# Side-chain chemistry of a minibinder against a DUF4377 protein

A surface that mixes aromatic rings with acidic groups poses a chemical dilemma: covering the rings releases ordered water, but burying a carboxylate without a partner is costly. The site studied here, on a DUF4377 domain-containing protein from Bacteroidota, presented such a mixture, mostly along β-strands.

Target sequence: MKTLITLFTLLSFVFVKDQETLSIKATFFGHEEGFYYFTDFNDNSFFFEGVEAAAKEKFDLTKKSFIGKKFNITYKIETTKGEYGEEYYASIIVDLVMLE

Starting minibinder, 88 residues long: SEELKRLAEEIAEIIERMPREELRKIGRAIVEEVKGNQVREILEVLARSENPELREAAEKLLALVREEGAPIRSPRFQRAIRRILAAQ

All structures and binding outcomes described here were computed by a predictive model, and none was measured. Each mutant was made from the running best, initially the starting design, and compared with it. Substitutions were always in the binder, and residues of the target are identified as such.

## Threonine in place of Gln38, leucine in place of Pro75, valine in place of Ala86

Gln38 touched target Asn44 and Phe46, while in helix 5 Pro75 met target Glu32, Glu33 and Phe35, and Ala86 met target Glu86. The predicted effect was strongly negative. No reliable binding pose emerged, and no single substitution could be blamed.

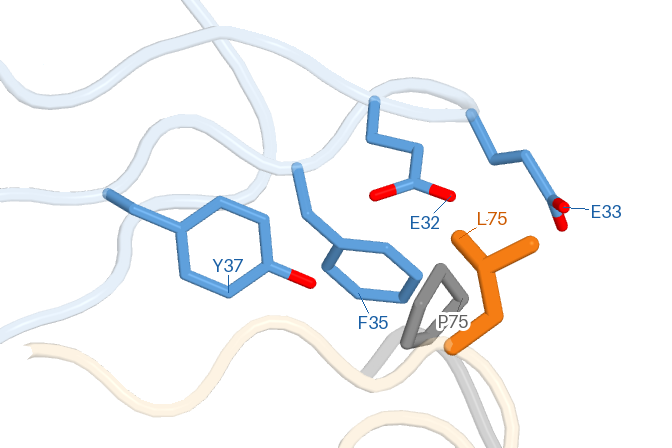
Leucine (orange) in place of Pro75 (gray), overlaid on the earlier pose, with target Glu32, Glu33 and Phe35 (blue). In every panel, a dashed line is a polar contact in that particular model; the description keeps to bonds found in a majority of the models.

## Histidine in place of Asn37, serine in place of Arg79, tryptophan in place of Leu85

Loop residue Asn37 hydrogen-bonded to target Tyr75, Ser91 and the Phe47 backbone. Arg79 paired with target Glu33, and Leu85 only grazed the surface. The calculation strongly disfavored the mutant and could not place it confidently. The larger rings may have been hard to accommodate.

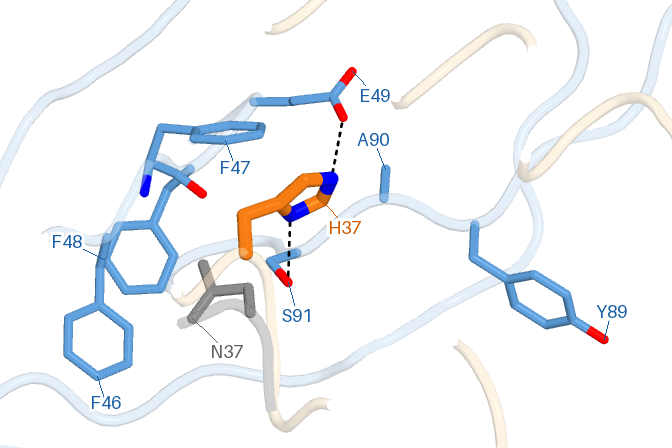
Histidine in place of Asn37, near target Phe46, Phe47 and Ser91.

## Glycine in place of Asn37, asparagine in place of Gln38

Both original loop residues lay against target Phe46, and Gln38 also hydrogen-bonded to target Asn44. The pair was predicted to weaken binding. Gly37 made only glancing contacts, and the shorter Asn38 kept its packing without the hydrogen bond, suggesting that polar contacts had been lost without compensation.

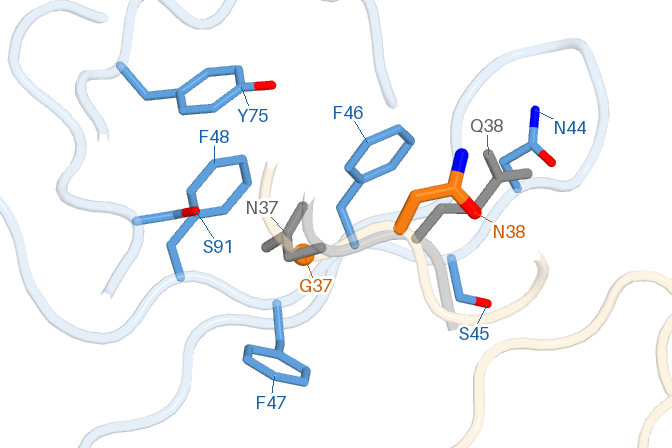
Glycine and asparagine in place of Asn37 and Gln38, near target Asn44, Phe46 and Tyr75.

## Histidine in place of Gly69, asparagine in place of Arg79, valine in place of Leu85

Gly69 and Leu85 were peripheral, whereas Arg79 engaged target Glu33 and Phe35. A large predicted loss followed. Without a dependable pose, the contacts offered no explanation.

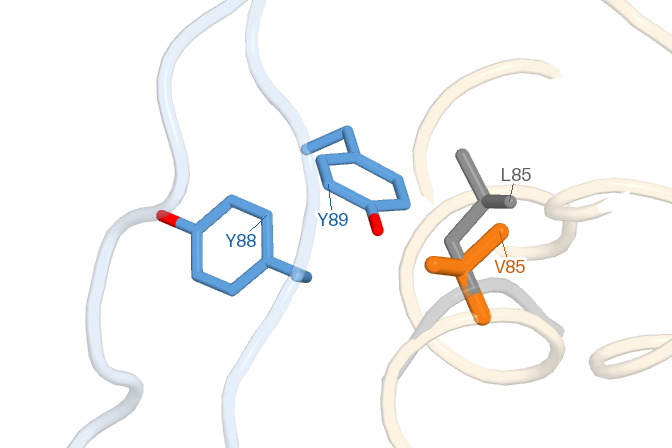
Valine in place of Leu85, near target Tyr88 and Tyr89.

## Serine in place of Gln38, glutamate in place of Pro71

Gln38 rested on target Asn44 and Phe46, and loop residue Pro71 on target Phe29. The predicted effect was negative. Glu71 reached target Phe29 and Thr39, but Ser38 made little contact, and Asn37 lost its hydrogen bonds to target Tyr75 and Ser91. The loop around position 38 may have loosened.

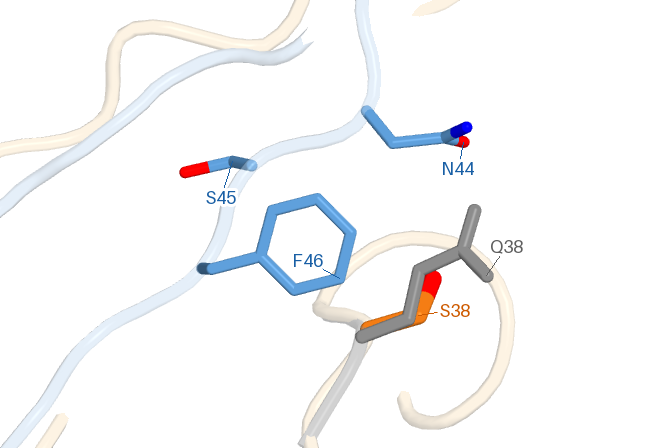
Serine in place of Gln38, near target Asn44, Ser45 and Phe46.

## Phenylalanine in place of Arg82

From helix 5, Arg82 formed a salt bridge with target Glu49, hydrogen-bonded to target Tyr88 and lay against that ring and target Phe35. This substitution alone was predicted to weaken binding greatly, leaving no credible pose. Phenylalanine can pack against rings, but probably could not make up for arginine's charge and hydrogen bonding.

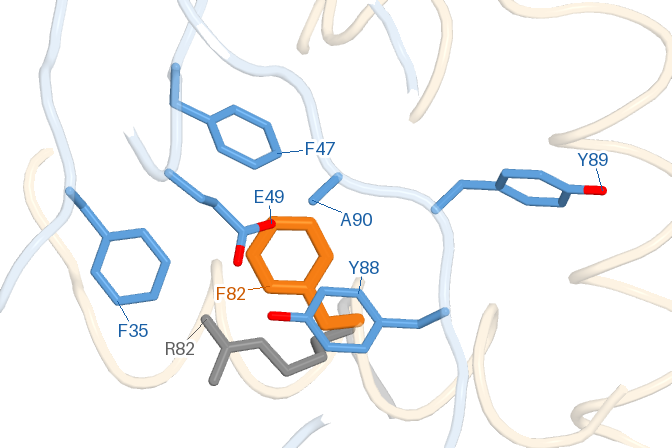
Phenylalanine in place of Arg82, overlaid on the earlier pose, with target Phe35, Glu49 and Tyr88.

## Threonine in place of Ile42, isoleucine in place of Gly69, tryptophan in place of Arg82

Ile42 brushed target Phe47, Gly69 skirted target Thr39 and Asp43, and Arg82 linked target Glu49 and Tyr88. The calculation heavily disfavored the combination and left its placement uncertain. Losing the arginine was a plausible cause, although the other substitutions could have contributed.

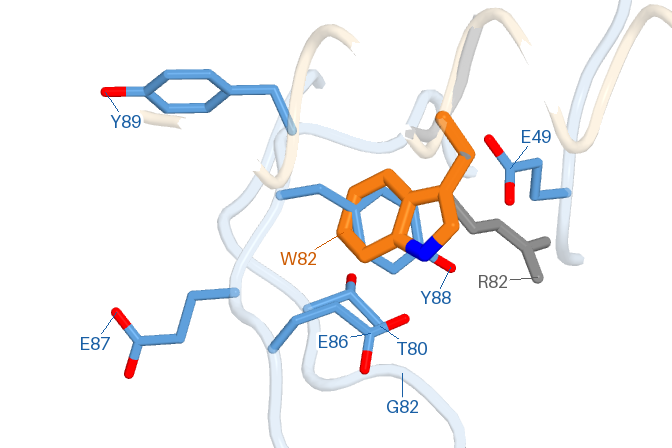
Tryptophan in place of Arg82, overlaid on the earlier pose, with target Glu49 and Tyr88.

## Lysine in place of Pro75

Pro75 sat at the start of helix 5, against target Glu32, Glu33 and Phe35. The result was a large predicted loss, with no trustworthy pose. Although lysine complements glutamate in charge, proline's compact shape and backbone restraint apparently mattered more.

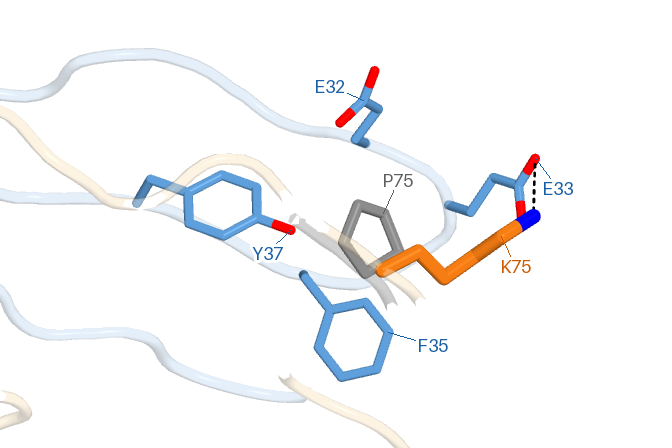
Lysine in place of Pro75, near target Glu32, Glu33 and Phe35.

## Phenylalanine in place of Arg73, alanine in place of Arg82

Loop residue Arg73 hydrogen-bonded to the target's Phe29 backbone and leaned on its Tyr37, while Arg82 paired with target Glu49. The predicted effect was sharply negative, and the complex was poorly defined. Neither new side chain could supply those polar bonds, which probably contributed.

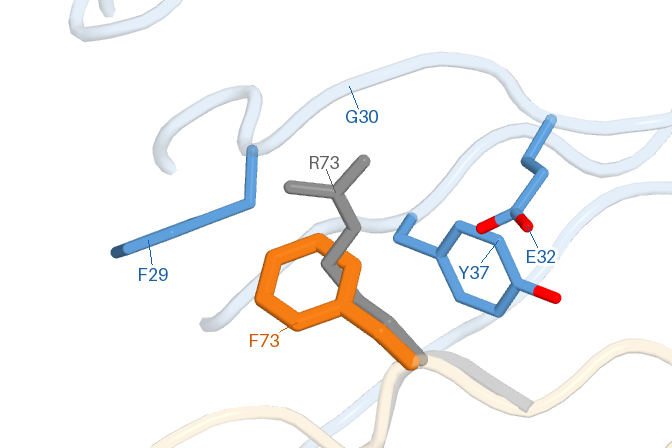
Phenylalanine in place of Arg73, overlaid on the earlier pose, with target Phe29 and Tyr37.

## Valine in place of Ile81, asparagine in place of Arg82

Ile81 lightly touched target Phe47, and its neighbor Arg82 held target Glu49 and Tyr88. Binding was predicted to weaken greatly, and no firm pose was found. Asparagine, though polar, is short and neutral, so polarity alone may not have sufficed at position 82.

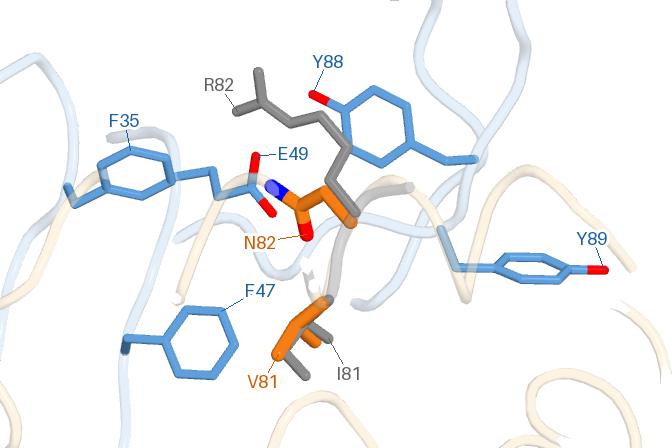
Valine and asparagine in place of Ile81 and Arg82, overlaid on the earlier pose, with target Phe47, Glu49 and Tyr88.

## Serine in place of Val39, lysine in place of Gln78

Val39, in helix 3, shared a backbone hydrogen bond with target Ser45 and touched target Phe47. Gln78 lay among target Phe35, Tyr37 and Phe47. The mutant was strongly disfavored by the calculation and had no reliable pose. Removing nonpolar surface while adding a charge probably suited this aromatic patch poorly.

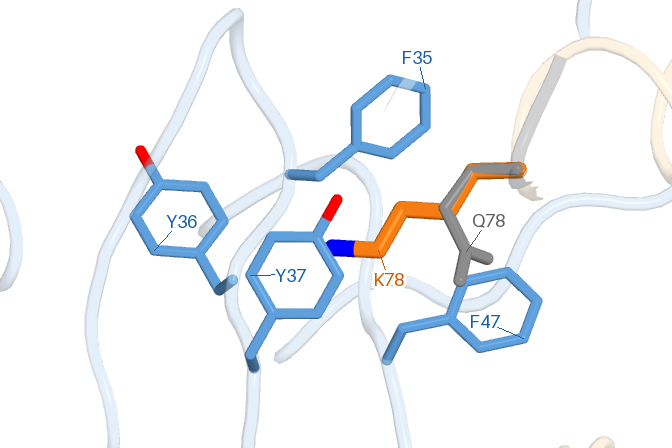
Lysine in place of Gln78, overlaid on the earlier pose, with target Phe35, Tyr37 and Phe47.

## Aspartate in place of both Gly69 and Pro71

Gly69 bordered target Thr39 and Asp43, and Pro71 covered target Phe29. The predicted loss was large, and the binder could not be positioned with confidence. Repulsion from target Asp43 or an altered loop shape could have been responsible.

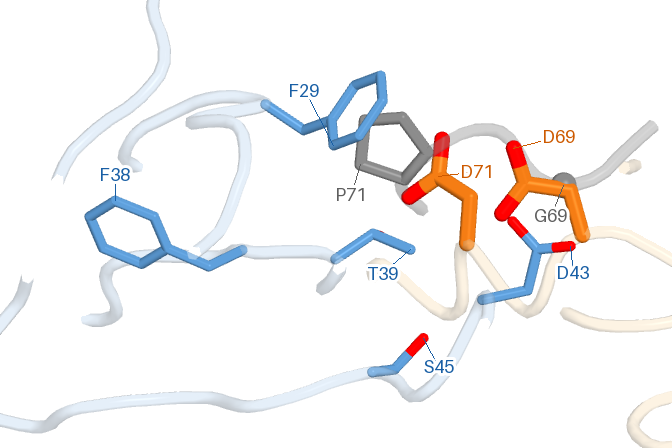
Aspartates in place of Gly69 and Pro71, near target Phe29, Thr39 and Asp43.

## Leucine in place of Ala8, glycine in place of Asn37, lysine in place of Arg73

Ala8, in helix 1, had no persistent target contact. Asn37 hydrogen-bonded to target Phe47, Tyr75 and Ser91, and Arg73 engaged target Phe29 and Tyr37. The predicted effect was strongly positive, and all three substitutions entered the running best.

Leu8 still made no steady contact, and Gly37 only skimmed the surface. Lys73 stayed against target Tyr37 and formed a salt bridge with target Glu32. Elsewhere, the Gly36 backbone gained a hydrogen bond to target Tyr75, and Ile72 settled against target Ser45 and Phe47. The loops may have seated better, but no substitution could be credited alone, particularly as Gly37 had earlier accompanied a predicted loss.

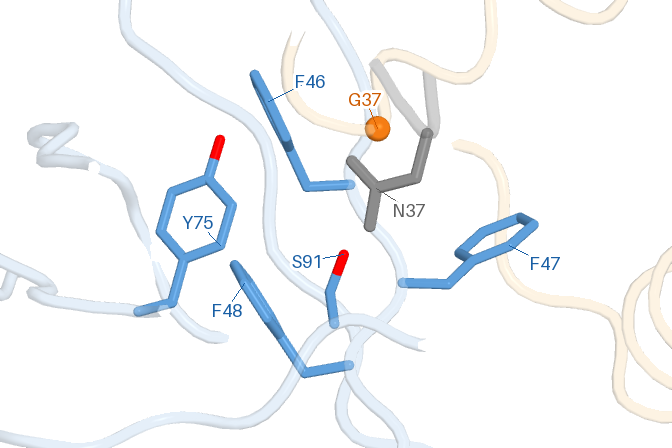
Glycine in place of Asn37, near target Phe46, Tyr75 and Ser91.

## Phenylalanine in place of Gly37, methionine in place of Gln78

Gly37 scarcely reached target Ser45, Phe46 and Ile77. Gln78 now touched target Phe35 and Phe47 and hydrogen-bonded to target Glu49. The pair was predicted to strengthen binding and was carried forward. Phe37 lay against target Ile77 and Tyr89, and Met78 against target Phe35, Tyr37 and Phe47. Added nonpolar burial probably outweighed losing the hydrogen bond and the contacts of Ile72 and Phe77 with target Phe47.

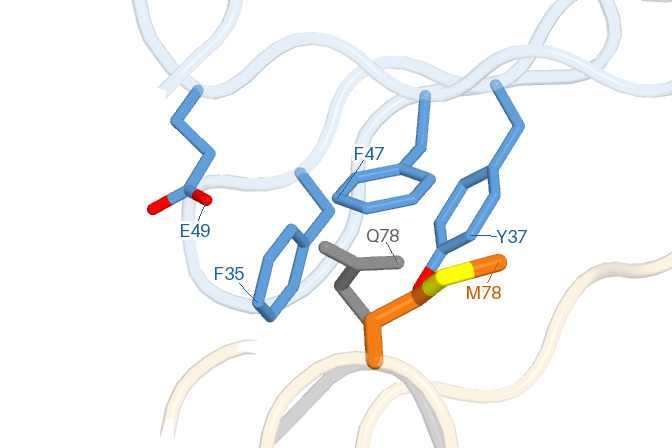
Methionine in place of Gln78, near target Phe35, Tyr37, Phe47 and Glu49.

## Methionine in place of Phe37

Phe37 covered target Ile77 and Tyr89. Its replacement was disfavored by the calculation and was not kept. Met37 touched target Phe47, Tyr89 and Ser91 but no longer Ile77, and binder Arg40 lost a hydrogen bond to the target's Asp43 backbone. A flat, rigid ring seemed to fit better than a flexible chain.

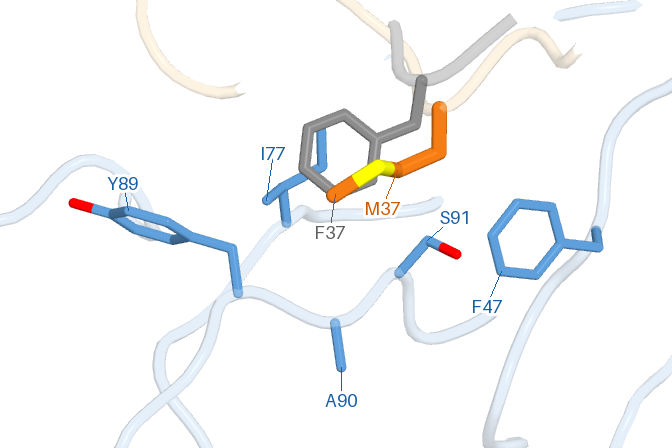
Methionine in place of Phe37, near target Phe47, Ile77 and Tyr89.

## Leucine in place of Arg79

Arg79, in helix 5, formed a salt bridge with target Glu33 and rested on target Phe35. The substitution brought a predicted gain, and this mutant became the running best. Leu79 kept the aromatic contact, while the salt bridge and the bond from Arg40 to target Asp43 disappeared. Exposed ion pairs often contribute little, and leucine may have covered the ring with a smaller cost in flexibility.

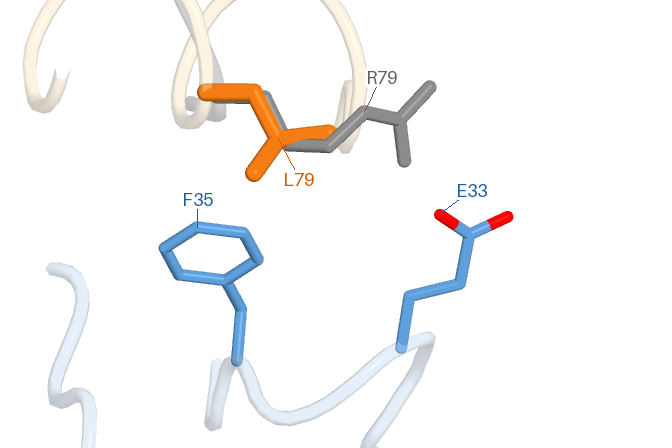
Leucine in place of Arg79, near target Glu33 and Phe35.

## Lysine in place of Gln38, alanine in place of Pro71, aspartate in place of Ser74

Gln38 contacted target Asn44 and Phe46, Pro71 met target Phe29, and Ser74 grazed target Tyr37. The predicted effect was strongly negative. The new residues kept the same partners, but hydrogen bonds from Gly36 to target Tyr75 and from Lys73 to the target's Phe29 backbone were lost, suggesting that both loops had shifted.

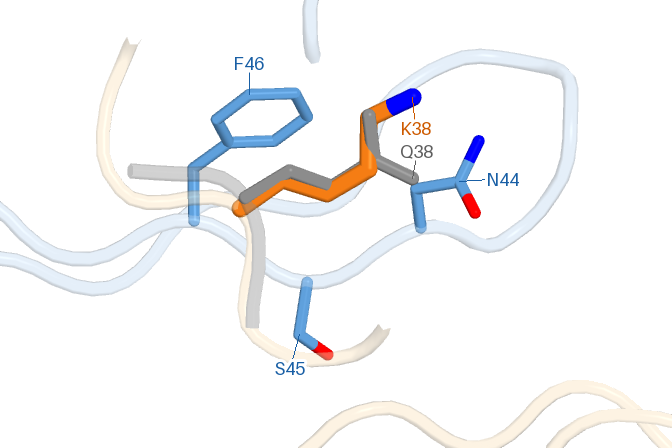
Lysine in place of Gln38, near target Asn44 and Phe46.

## Tyrosine in place of Phe37, alanine in place of Pro71

Phe37 lay on target Ile77 and Tyr89, and Pro71 on target Phe29. The calculation strongly disfavored this mutant. Those contacts survived, and Tyr37 also reached target Phe47, so packing did not explain the result. Ala71 recurred from the preceding mutant, hinting that proline's rigidity mattered, although the added hydroxyl could also have been costly.

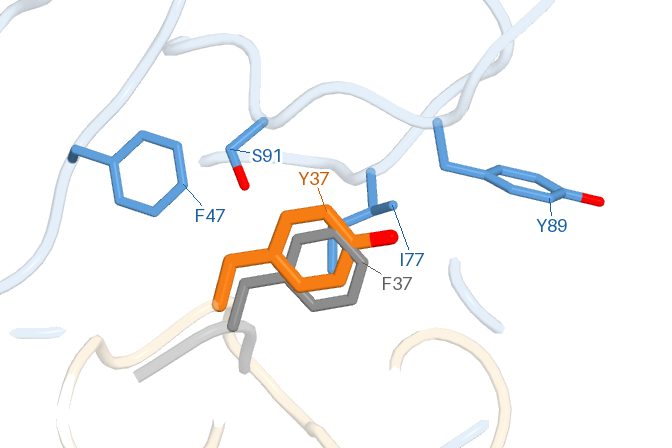
Tyrosine in place of Phe37, near target Phe47, Ile77 and Tyr89.

## Tyrosine in place of Ile72, glutamine in place of Arg82

Ile72 held target Ser45 through packing and a backbone hydrogen bond, and Arg82 still engaged target Phe35, Glu49 and Tyr88. A large predicted loss resulted, without a convincing pose. This matched the other replacements of Arg82, though the bulkier Tyr72 may have shared responsibility.

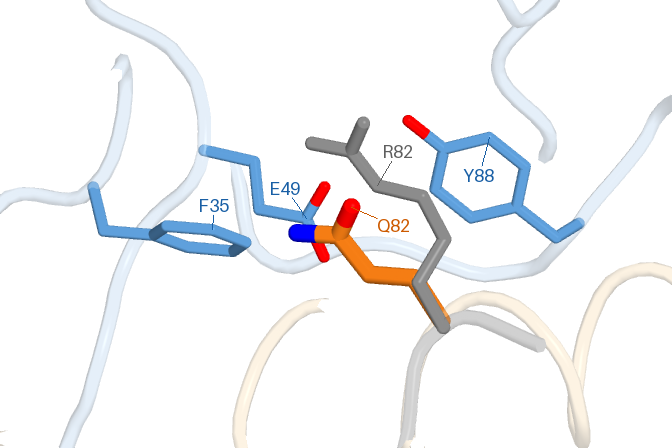
Glutamine in place of Arg82, overlaid on the earlier pose, with target Phe35, Glu49 and Tyr88.

## The resulting design and the target's preferences

The best design overall carried Leu8, Phe37, Lys73, Met78 and Leu79, and showed a large predicted gain over the start, with a confidently modelled interface.

Final sequence: SEELKRLLEEIAEIIERMPREELRKIGRAIVEEVKGFQVREILEVLARSENPELREAAEKLLALVREEGAPIKSPRFMLAIRRILAAQ

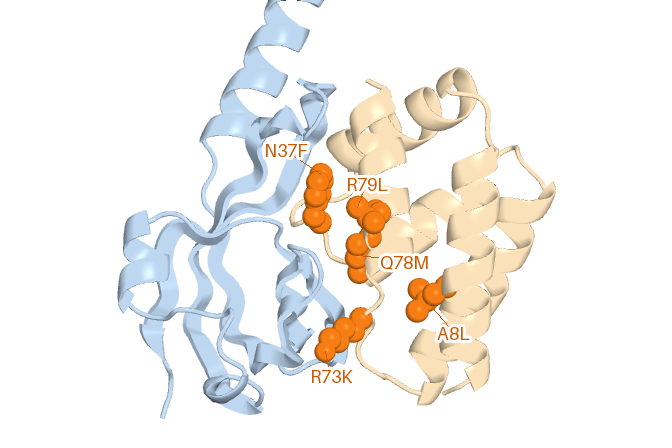
The whole final complex, with the target pale blue, the binder pale orange and side chains that differ from the start as orange spheres.

The predictions favored nonpolar cover for the target's rings: phenylalanine at binder position 37 against target Ile77 and Tyr89, methionine at 78 among target Phe35, Tyr37 and Phe47, and leucine at 79 against target Phe35. Single substitutions supported Phe37 and Leu79, whereas Met78, Lys73 and Leu8 were favored only in combination. Around this packing, the backbones of Val39 and Ile72 bonded to target Ser45, that of Gly36 bonded to target Tyr75, and Lys73 reached the target's Phe29 backbone.

The calculations also favored keeping a long, cationic arginine at 82 for target Glu49 and Tyr88, a compact proline at 75 and, less certainly, Pro71 and Gln38. They argued against replacing Arg82, against putting lysine at 75 merely because glutamates lay nearby and, on the evidence of combined substitutions, against lysine at 78 or acidic side chains at 69 and 71.